# Reading the interface between a minibinder and Piroplasmida profilin

The starting design was a 77-residue minibinder with two helices and a proline-rich N-terminal loop. It lay across a mostly helical face of its target, the actin-binding protein profilin from Piroplasmida. All structures here were computed, and every outcome reflects a prediction rather than a measured affinity.

Target: MADWVPTIKQLALADNACYGCGIANAEDGELFSAADIDHDDLCWDSVYRDPYEFEATDENGQPIKHQITEKATIMEVFEKRRSSIGIFIGGNKYTFANYDDDCPVGDYTFKCVSAAKNKGGAHLVKTPGGYIVICVFDENRGQNKTASRMAAFALAEYMAANGY

Starting binder: SPPPPGEMSLVEQYEKIVAFLKRKIEEAKRKAREAAAQGNKKELMFYVQQVYKLKRMLANAERKLRKAEEEERREAQ

Predicted structure:
């Protein structure tokens, strides 16, 4: 069984644009492949962690616990254009920053979500064929929002051009 | 429908990557020429830089394609 790690590394992780990237099914959020810059093989930890508890504070200042299934936080944004508890990727909480319903790239139009954290962020790009490209960047690694967005679009455009 | 993502061989993956990068290089060259004709120095510099980046990516992908092809031939023996 061939995986997409070579493609992710060549198109999304090139030139230190992102430290991790995954490709998920847009219908259920299940990953097909993921890779990061620190490992040669498939690496799920950079995109999805196993479910866990996250402690937050409600509107009344009281502690509450959320059960985090990271794919569910991503699917909520594409389904509802909002994020109730944040977008969680690789054990990190990101603040939903923007949903763009009409991102033209080459001959294709994508839906794009941007999310932010302190000195980092994520780009999530939905292809016409029903996949989500998930890229994460870290400013402490010399990465930035613009280069990482271009990398996510490059992989998404490649996928769309090949029927995905 | 296209085939599921996990069914491409390594050779097929790099062949598609190489083809994609070649198309992107020609597109970036075209946009650089259009920017030059319009006197748009900012866009010209952007697309010239994209051409160089894409050429580096293409060279790396072509090297990996050759390695994948050699491995495939060796395993078929």
């Amino acid at each position: 069984m061939a995986d997409w790690v070579p493609t992710i590394k060549q198109l999304a992780l090139a030139d230190n644009a992102c430290y991790g990237c995954g490709i998920a099914n847009a219908e259920d959020g299940e990953l097909f492949s993921a890779a990061d810059i620190d490992h040669d093989d498939l690496c799920w930890d950079s995109v999805y962690r196993d479910p866990y508890e996250f402690e937050a504070t409600d509107e009344n200042g009281q502690p509450i616990k959320h059960q985090i299934t990271e794919k569910a936080t991503i699917m909520e944004v594409f389904e509802k254009r909002r994020s109730s508890i944040g977008i969680f990727i690789g054990g990190n909480k990101y603040t939903f920053a923007n949903y763009d319903d009409d991102c033209p790239v080459g001959d294709y139009t994508f839906k794009c979500v941007s999310a932010a954290k302190n000195k980092g962020g994520a780009h999530l790009v939905k292809t016409p064929g029903g996949y989500i490209v998930i890229c994460v960047f870290d400013e402490n690694r010399g990465q930035n929002k613009t280069a990482s967005r271009m990398a996510a679009f490059a992989l998404a455009e490649y996928m769309a051009a090949n029927g995905y | 429908s296209p085939p599921p993502p996990g069914e491409m061989s390594l050779v097929e993956q790099y062949e598609k990557i190489v083809a994609f990068l070649k198309r992107k290089i020609e597109e970036a060259k075209r946009k650089a020429r259009e920017a030059a004709a319009q006197g748009n120095k900012k866009e010209l510099m952007f697309y010239v830089q994209q051409v160089y980046k894409l050429k580096r990516m293409l060279a790396n992908a072509e090297r990996k394609l050759r390695k994948a092809e050699e491995e495939e031939r060796r395993e078929a023996q």

The binder's first helix crossed the target's N-terminal helix around T7, Q10 and L11 and its C-terminal helix around E157 and Y158. The second ran past target M150 and the loop carrying A14 and D15, while the binder's prolines lay near target W4 and Y164. Each candidate was made from the best design so far, called the parent, and compared with it.

## Side chains along the two helices

F46L was predicted to leave binding about where it was. In the binder's second helix, F46 had rested against target M150, whereas the smaller leucine found no consistent partner. That contact apparently contributed little in this setting, and the parent was kept.

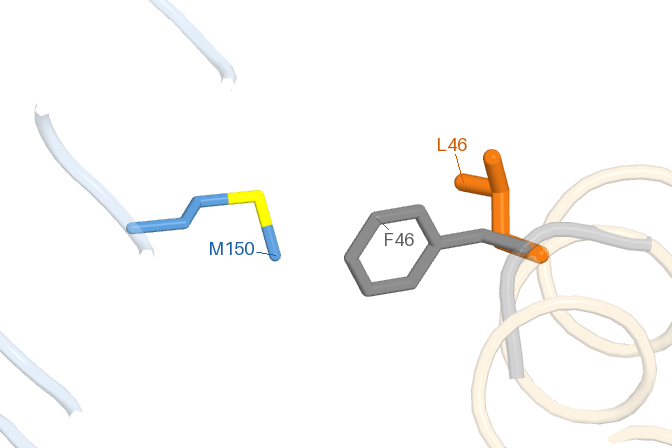
F46L beside target M150, with the old side chain in gray, the new one in orange and target residues in blue. Here and below, any dashes link polar atoms that lie close in one sampled model; only those that persist from model to model count as bonds in the text.

K24F+E27R came next, and binding dropped, per the model. Both positions faced target E157 from the binder's first helix. K24 had formed a salt bridge with it, while E27 put a like charge nearby. Afterwards R27 supplied the salt bridge, and F24 lay against target A154 and E157. Removing a repulsion looks attractive, but a ring beside a carboxylate may have been a poor substitute for lysine. The pair was dropped.

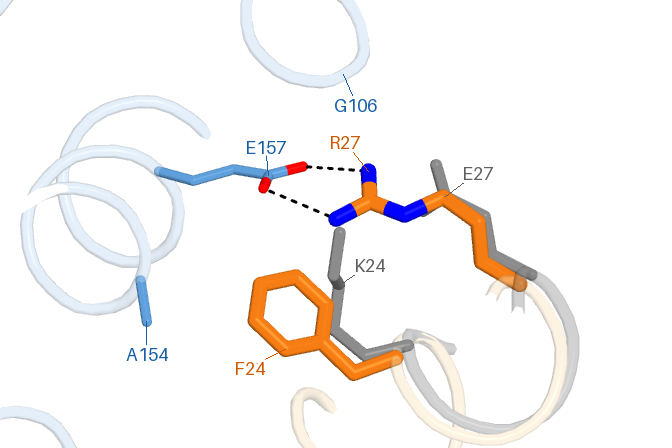
K24F+E27R with target G106, A154 and E157.

Given Y14F+L21N, the candidate was expected to roughly equal the parent in binding. In the first helix, F14 kept the tyrosine's contacts with target P6 and Q10, suggesting that the hydroxyl was dispensable. N21 only grazed target L11, which the leucine had leaned on, and binder M57 lost touch with L11 too. The contacts do not explain why this cost so little. Neither mutation was retained.

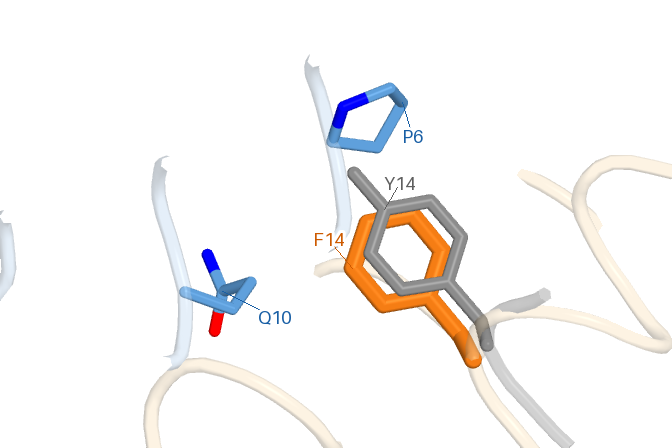
Y14F with target P6 and Q10.

With I17M in place, predicted binding fell. Binder I17 sat in the first helix against target T7, Q10 and Y158. Methionine kept those neighbors and reached target L11, but binder F20 lost its own contact with L11. A compact, branched side chain probably fitted this junction better than a long, flexible one, and isoleucine stayed.

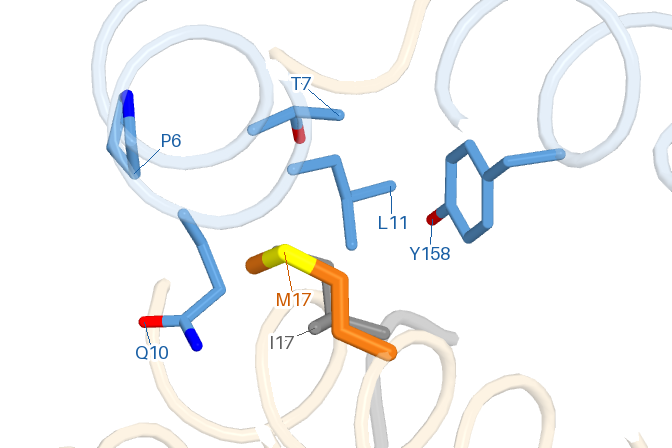
I17M among target P6, T7, Q10, L11 and Y158.

Where A61T was made, the binder's computed affinity climbed. The alanine, in the second helix, had hardly reached target Q10, but threonine hydrogen-bonded to it. Binder K64 also settled against Q10, and binder I17 gained contact with target L11. A small hydroxyl-bearing residue suits a glutamine amide, which can both donate and accept hydrogen bonds, and that pairing plausibly explains the gain. This candidate became the parent.

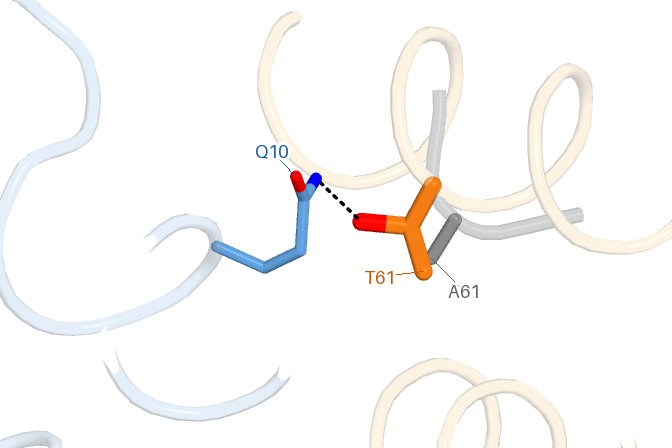
A61T next to target Q10.

## Around the target's N-terminal helix and chain ends

Q13A+M57F sharply impaired predicted binding. Binder Q13, in the first helix, had only brushed target D3, P6, T7 and Y158, and alanine was similarly peripheral. In the second helix, M57 had touched target L11 and A14, whereas F57 lay against A14 and D15. Binder L21 also lost L11, and binder P3 lost its backbone hydrogen bond to target Y164. Weaker coverage of hydrophobic L11 may have mattered. The candidate was discarded.

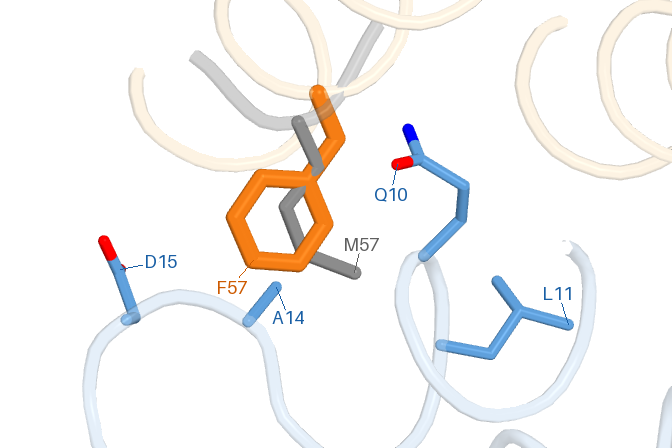
M57F with target Q10, L11, A14 and D15.

P2K+F20P was tried, and modelled binding dropped steeply. Binder P2 had touched target G163, and F20 had covered target L11, E157 and Y158. The candidate could not be placed reliably, so there were no new contacts to read. Proline at position 20 was the likelier culprit, since it removes the ring and disrupts backbone hydrogen bonding within a helix. The parent stood.

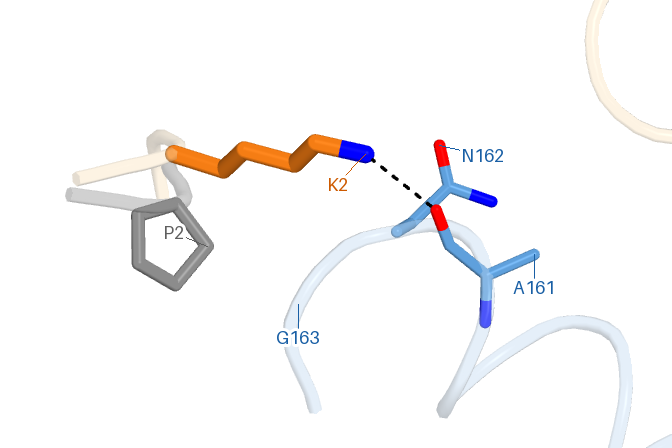
P2K with target A161, N162 and G163.

Given Q13V+M57F, the candidate was expected to fall short of the parent. V13 made only glancing contact with target P6, T7 and Y158. F57 again traded target L11 for D15, and binder L21 again lost L11. The penalty was milder than with Q13A+M57F, so valine was apparently better tolerated than alanine, perhaps because the P3 hydrogen bond survived. This pair was also set aside.

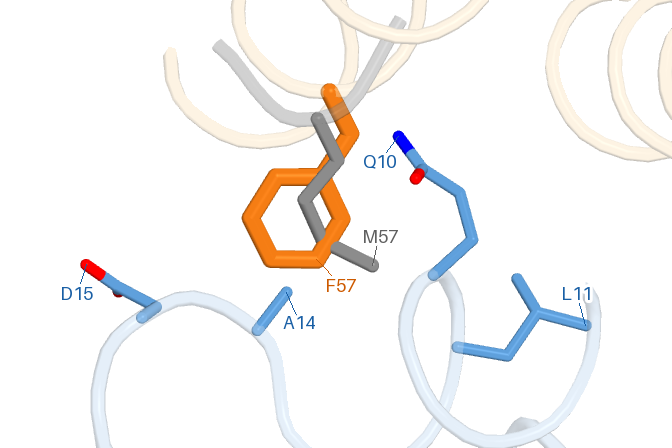
M57F, from the Q13V+M57F candidate, with target Q10, L11, A14 and D15.

With Q13E+K64M in place, predicted binding stayed level. Binder E13 engaged more closely than glutamine had, touching target A2 and P6 and hydrogen-bonding to the side chain and backbone of T7. Binder M8 added a backbone hydrogen bond with target A2. In the second helix, however, M64 gave up the lysine's hydrogen bond and close contact with target Q10. Gains and losses may have cancelled, and the parent was unchanged.

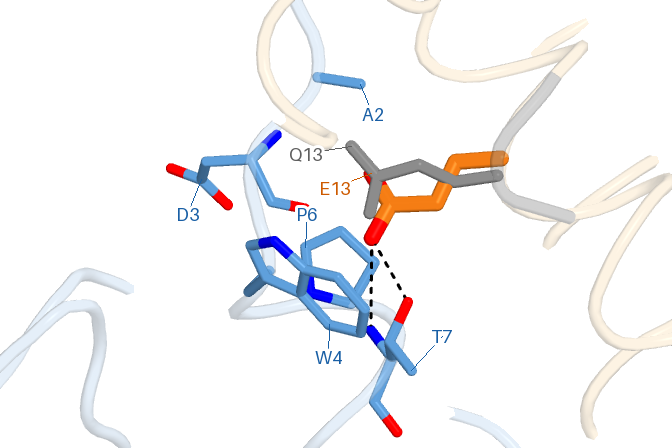
Q13E with target A2, D3, W4, P6 and T7.

## The M150 patch and its surroundings

Where Q50F+K53L was introduced, predicted affinity climbed. In the second helix, F50 took over the glutamine's contact with target M150, and L53 touched both D15 and M150, where lysine had reached only D15. Binder Q49 joined in at M150, R56 drew closer to target D15, and M57 reached target A151. Covering this nonpolar patch with hydrophobic side chains seems to have outweighed the loss of binder F20's contact with target L11 and of the hydrogen bonds from binder N60 and K64 to target Q10. Both mutations were carried forward, with the credit undivided.

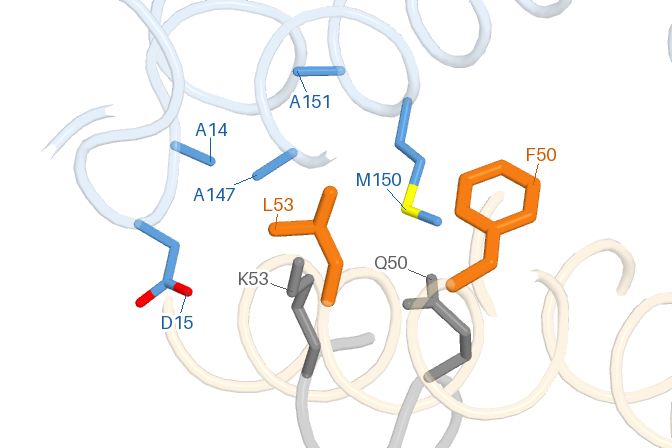
Q50F+K53L with target A14, D15, A147, M150 and A151.

F20L+L53F greatly impaired binding in the prediction. Binder L20 still met target E157 and Y158, and F53 added target A17 and A151 to the leucine's contacts. Hydrogen bonds to target T7 and Q10 appeared as well. However, binder Q49 lost target M150, and M57 lost target A151 and A154. The bulkier F53 may have crowded out its neighbors, or leucine may have been too small at position 20. Neither was kept.

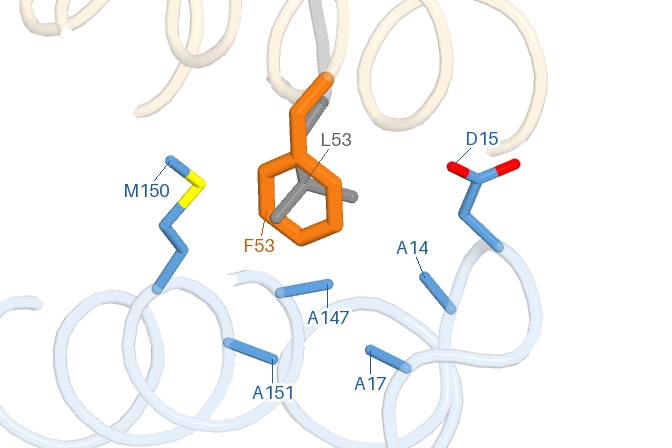
L53F with target A14, D15, A17, A147, M150 and A151.

P5R+F20I was tried, and binding dropped heavily, per the model. In the parent, binder P5 rested on target W4 and F20 on target E157 and Y158. No dependable arrangement emerged for the candidate, which was rejected. Every replacement of F20 had come with a large loss, suggesting that its flat ring mattered, although a second mutation was always present.

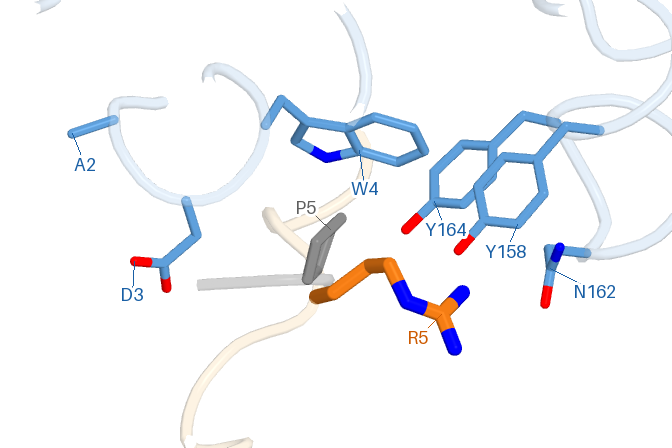
P5R with target A2, D3, W4, Y158, N162 and Y164.

Given F46L+L53N, the candidate was expected to fall far short of the parent. Binder L46 again lost target M150, and N53 left M150 and only skimmed D15. The binder shifted, gaining contacts at target T7, Q10 and L11 but losing the packing of Q49, R56 and M57 against target M150, D15 and A151, respectively. Since F46L alone had been neutral in an earlier parent, the polar asparagine was the likelier cause. The parent was retained.

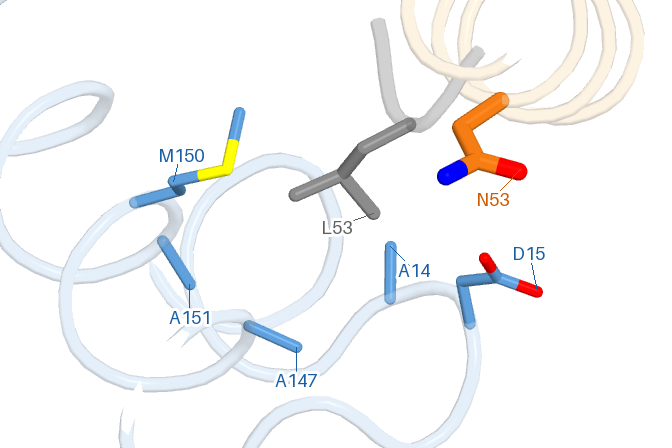
L53N with target A14, D15, A147, M150 and A151.

## The binder's loop and the span from Q10 to V105 on the target

With P5N+N60Q in place, computed binding stayed about level. Binder N5 lost the proline's contact with target W4, while binder P3 came to rest on target Y164. In the second helix, N60 had only grazed target Q10, and the longer glutamine merely brushed Q10, A14 and D15. Neither position seemed to bear much load, which cast further suspicion on F20I in the earlier pair. The mutations were not adopted.

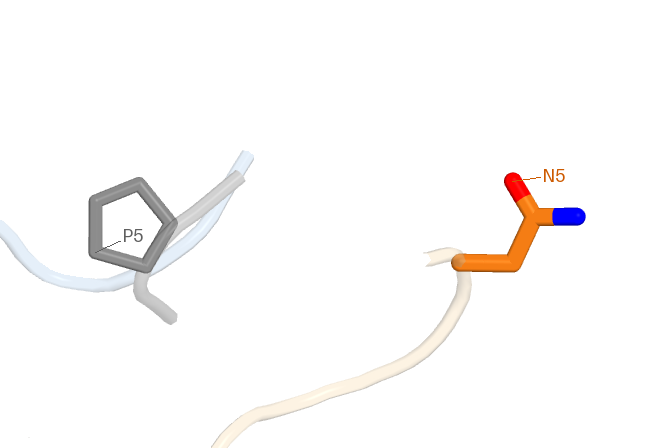
P5N, with the old binder overlaid on the new pose and no target residue near enough to be drawn.

Where F50Y+M57F was made, modelled affinity climbed. Binder F50 had touched only target M150. Y50 also met V105, F153 and A154, and hydrogen-bonded to E157 and the backbone of A154. Binder F57 kept the methionine's contacts with target L11, A14, A151 and A154 and added D15 and A17. Binder L53 lost target D15, but F46 reached target V105, K31 met target G106, and Y47 hydrogen-bonded to the G106 backbone.

M57F had appeared in two weaker candidates, where its ring missed L11. Here it kept that contact, so its value probably depended on the surrounding residues, though tyrosine may have supplied much of the gain. The pair became part of the parent.

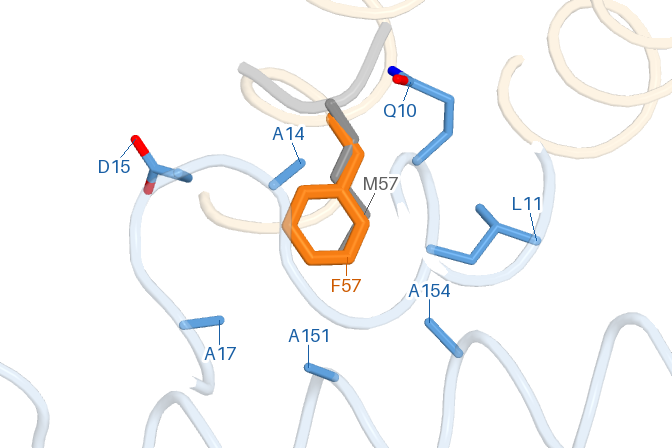
M57F with target Q10, L11, A14, D15, A17, A151 and A154.

K16V+T61S did not appreciably move predicted binding. In the first helix, V16 kept the lysine's contact with target Y158 but lost its hydrogen bond to N162. Binder I17 lost Y158, and L53 gained target A147. S61 preserved the hydrogen bond to target Q10, consistent with the hydroxyl being threonine's useful feature. The parent stayed.

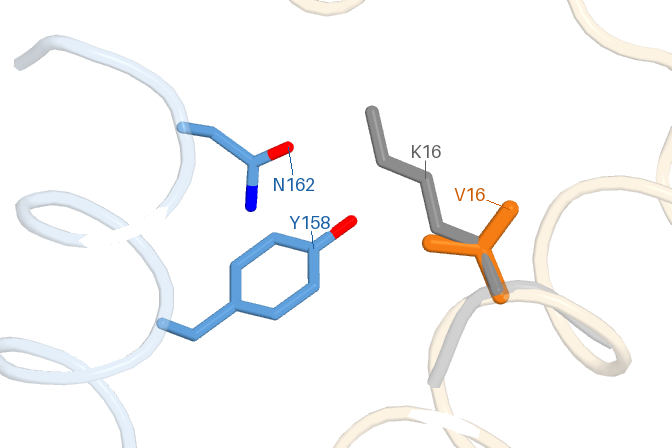
K16V with target Y158 and N162.

Y50Q+T61V was tried, and binding dropped, per the model. Binder Q50 touched only target M150, giving up the tyrosine's wider packing and hydrogen bonds. V61, similar to threonine in shape, still touched target Q10 but could not hydrogen-bond to it. Binder F20 gained target L11 and A154, while K31 lost target G106 and P2 lost target Y164. Either mutation could account for the decline, and both were rejected.

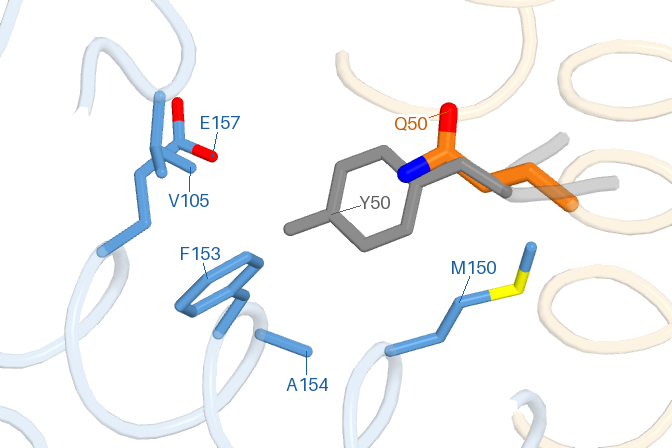
Y50Q with target V105, M150, F153, A154 and E157.

## What this profilin surface wants

The best design overall carried Q50Y+K53L+M57F+A61T and was predicted to bind far better than the start, with a confidently modelled interface.

Final binder: SPPPPGEMSLVEQYEKIVAFLKRKIEEAKRKAREAAAQGNKKELMFYVQYVYLLKRFLANTERKLRKAEEEERREAQ

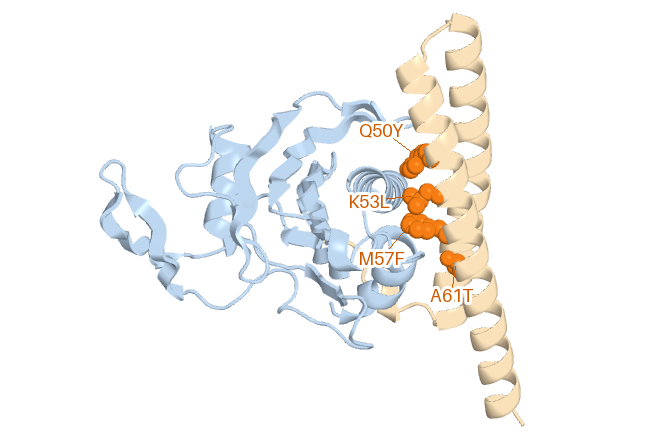
The final complex, with the target in pale blue, the binder in pale orange and side chains that differ from the start as orange spheres.

The predictions favored a second helix that covered the target's nonpolar surface and satisfied the polar groups at its edges. That meant tyrosine at binder position 50, spanning target V105, M150 and F153 and hydrogen-bonding to E157, with leucine at 53 against M150 and A151. In that company, phenylalanine at 57 bridged target L11 and A154. Position 61 suited a small hydroxyl-bearing side chain facing target Q10.

On the first helix, the predictions favored keeping branched I17, aromatic F20 against target Y158 and positively charged K24 beside target E157. They argued against methionine at 17, proline or aliphatic replacements at 20, and either asparagine or a bulky ring at 53. Apart from I17M, those warnings came from paired mutations and are less certain. Extra contacts alone were a poor guide, since several candidates gained them while displacing their neighbors and were predicted to bind less well.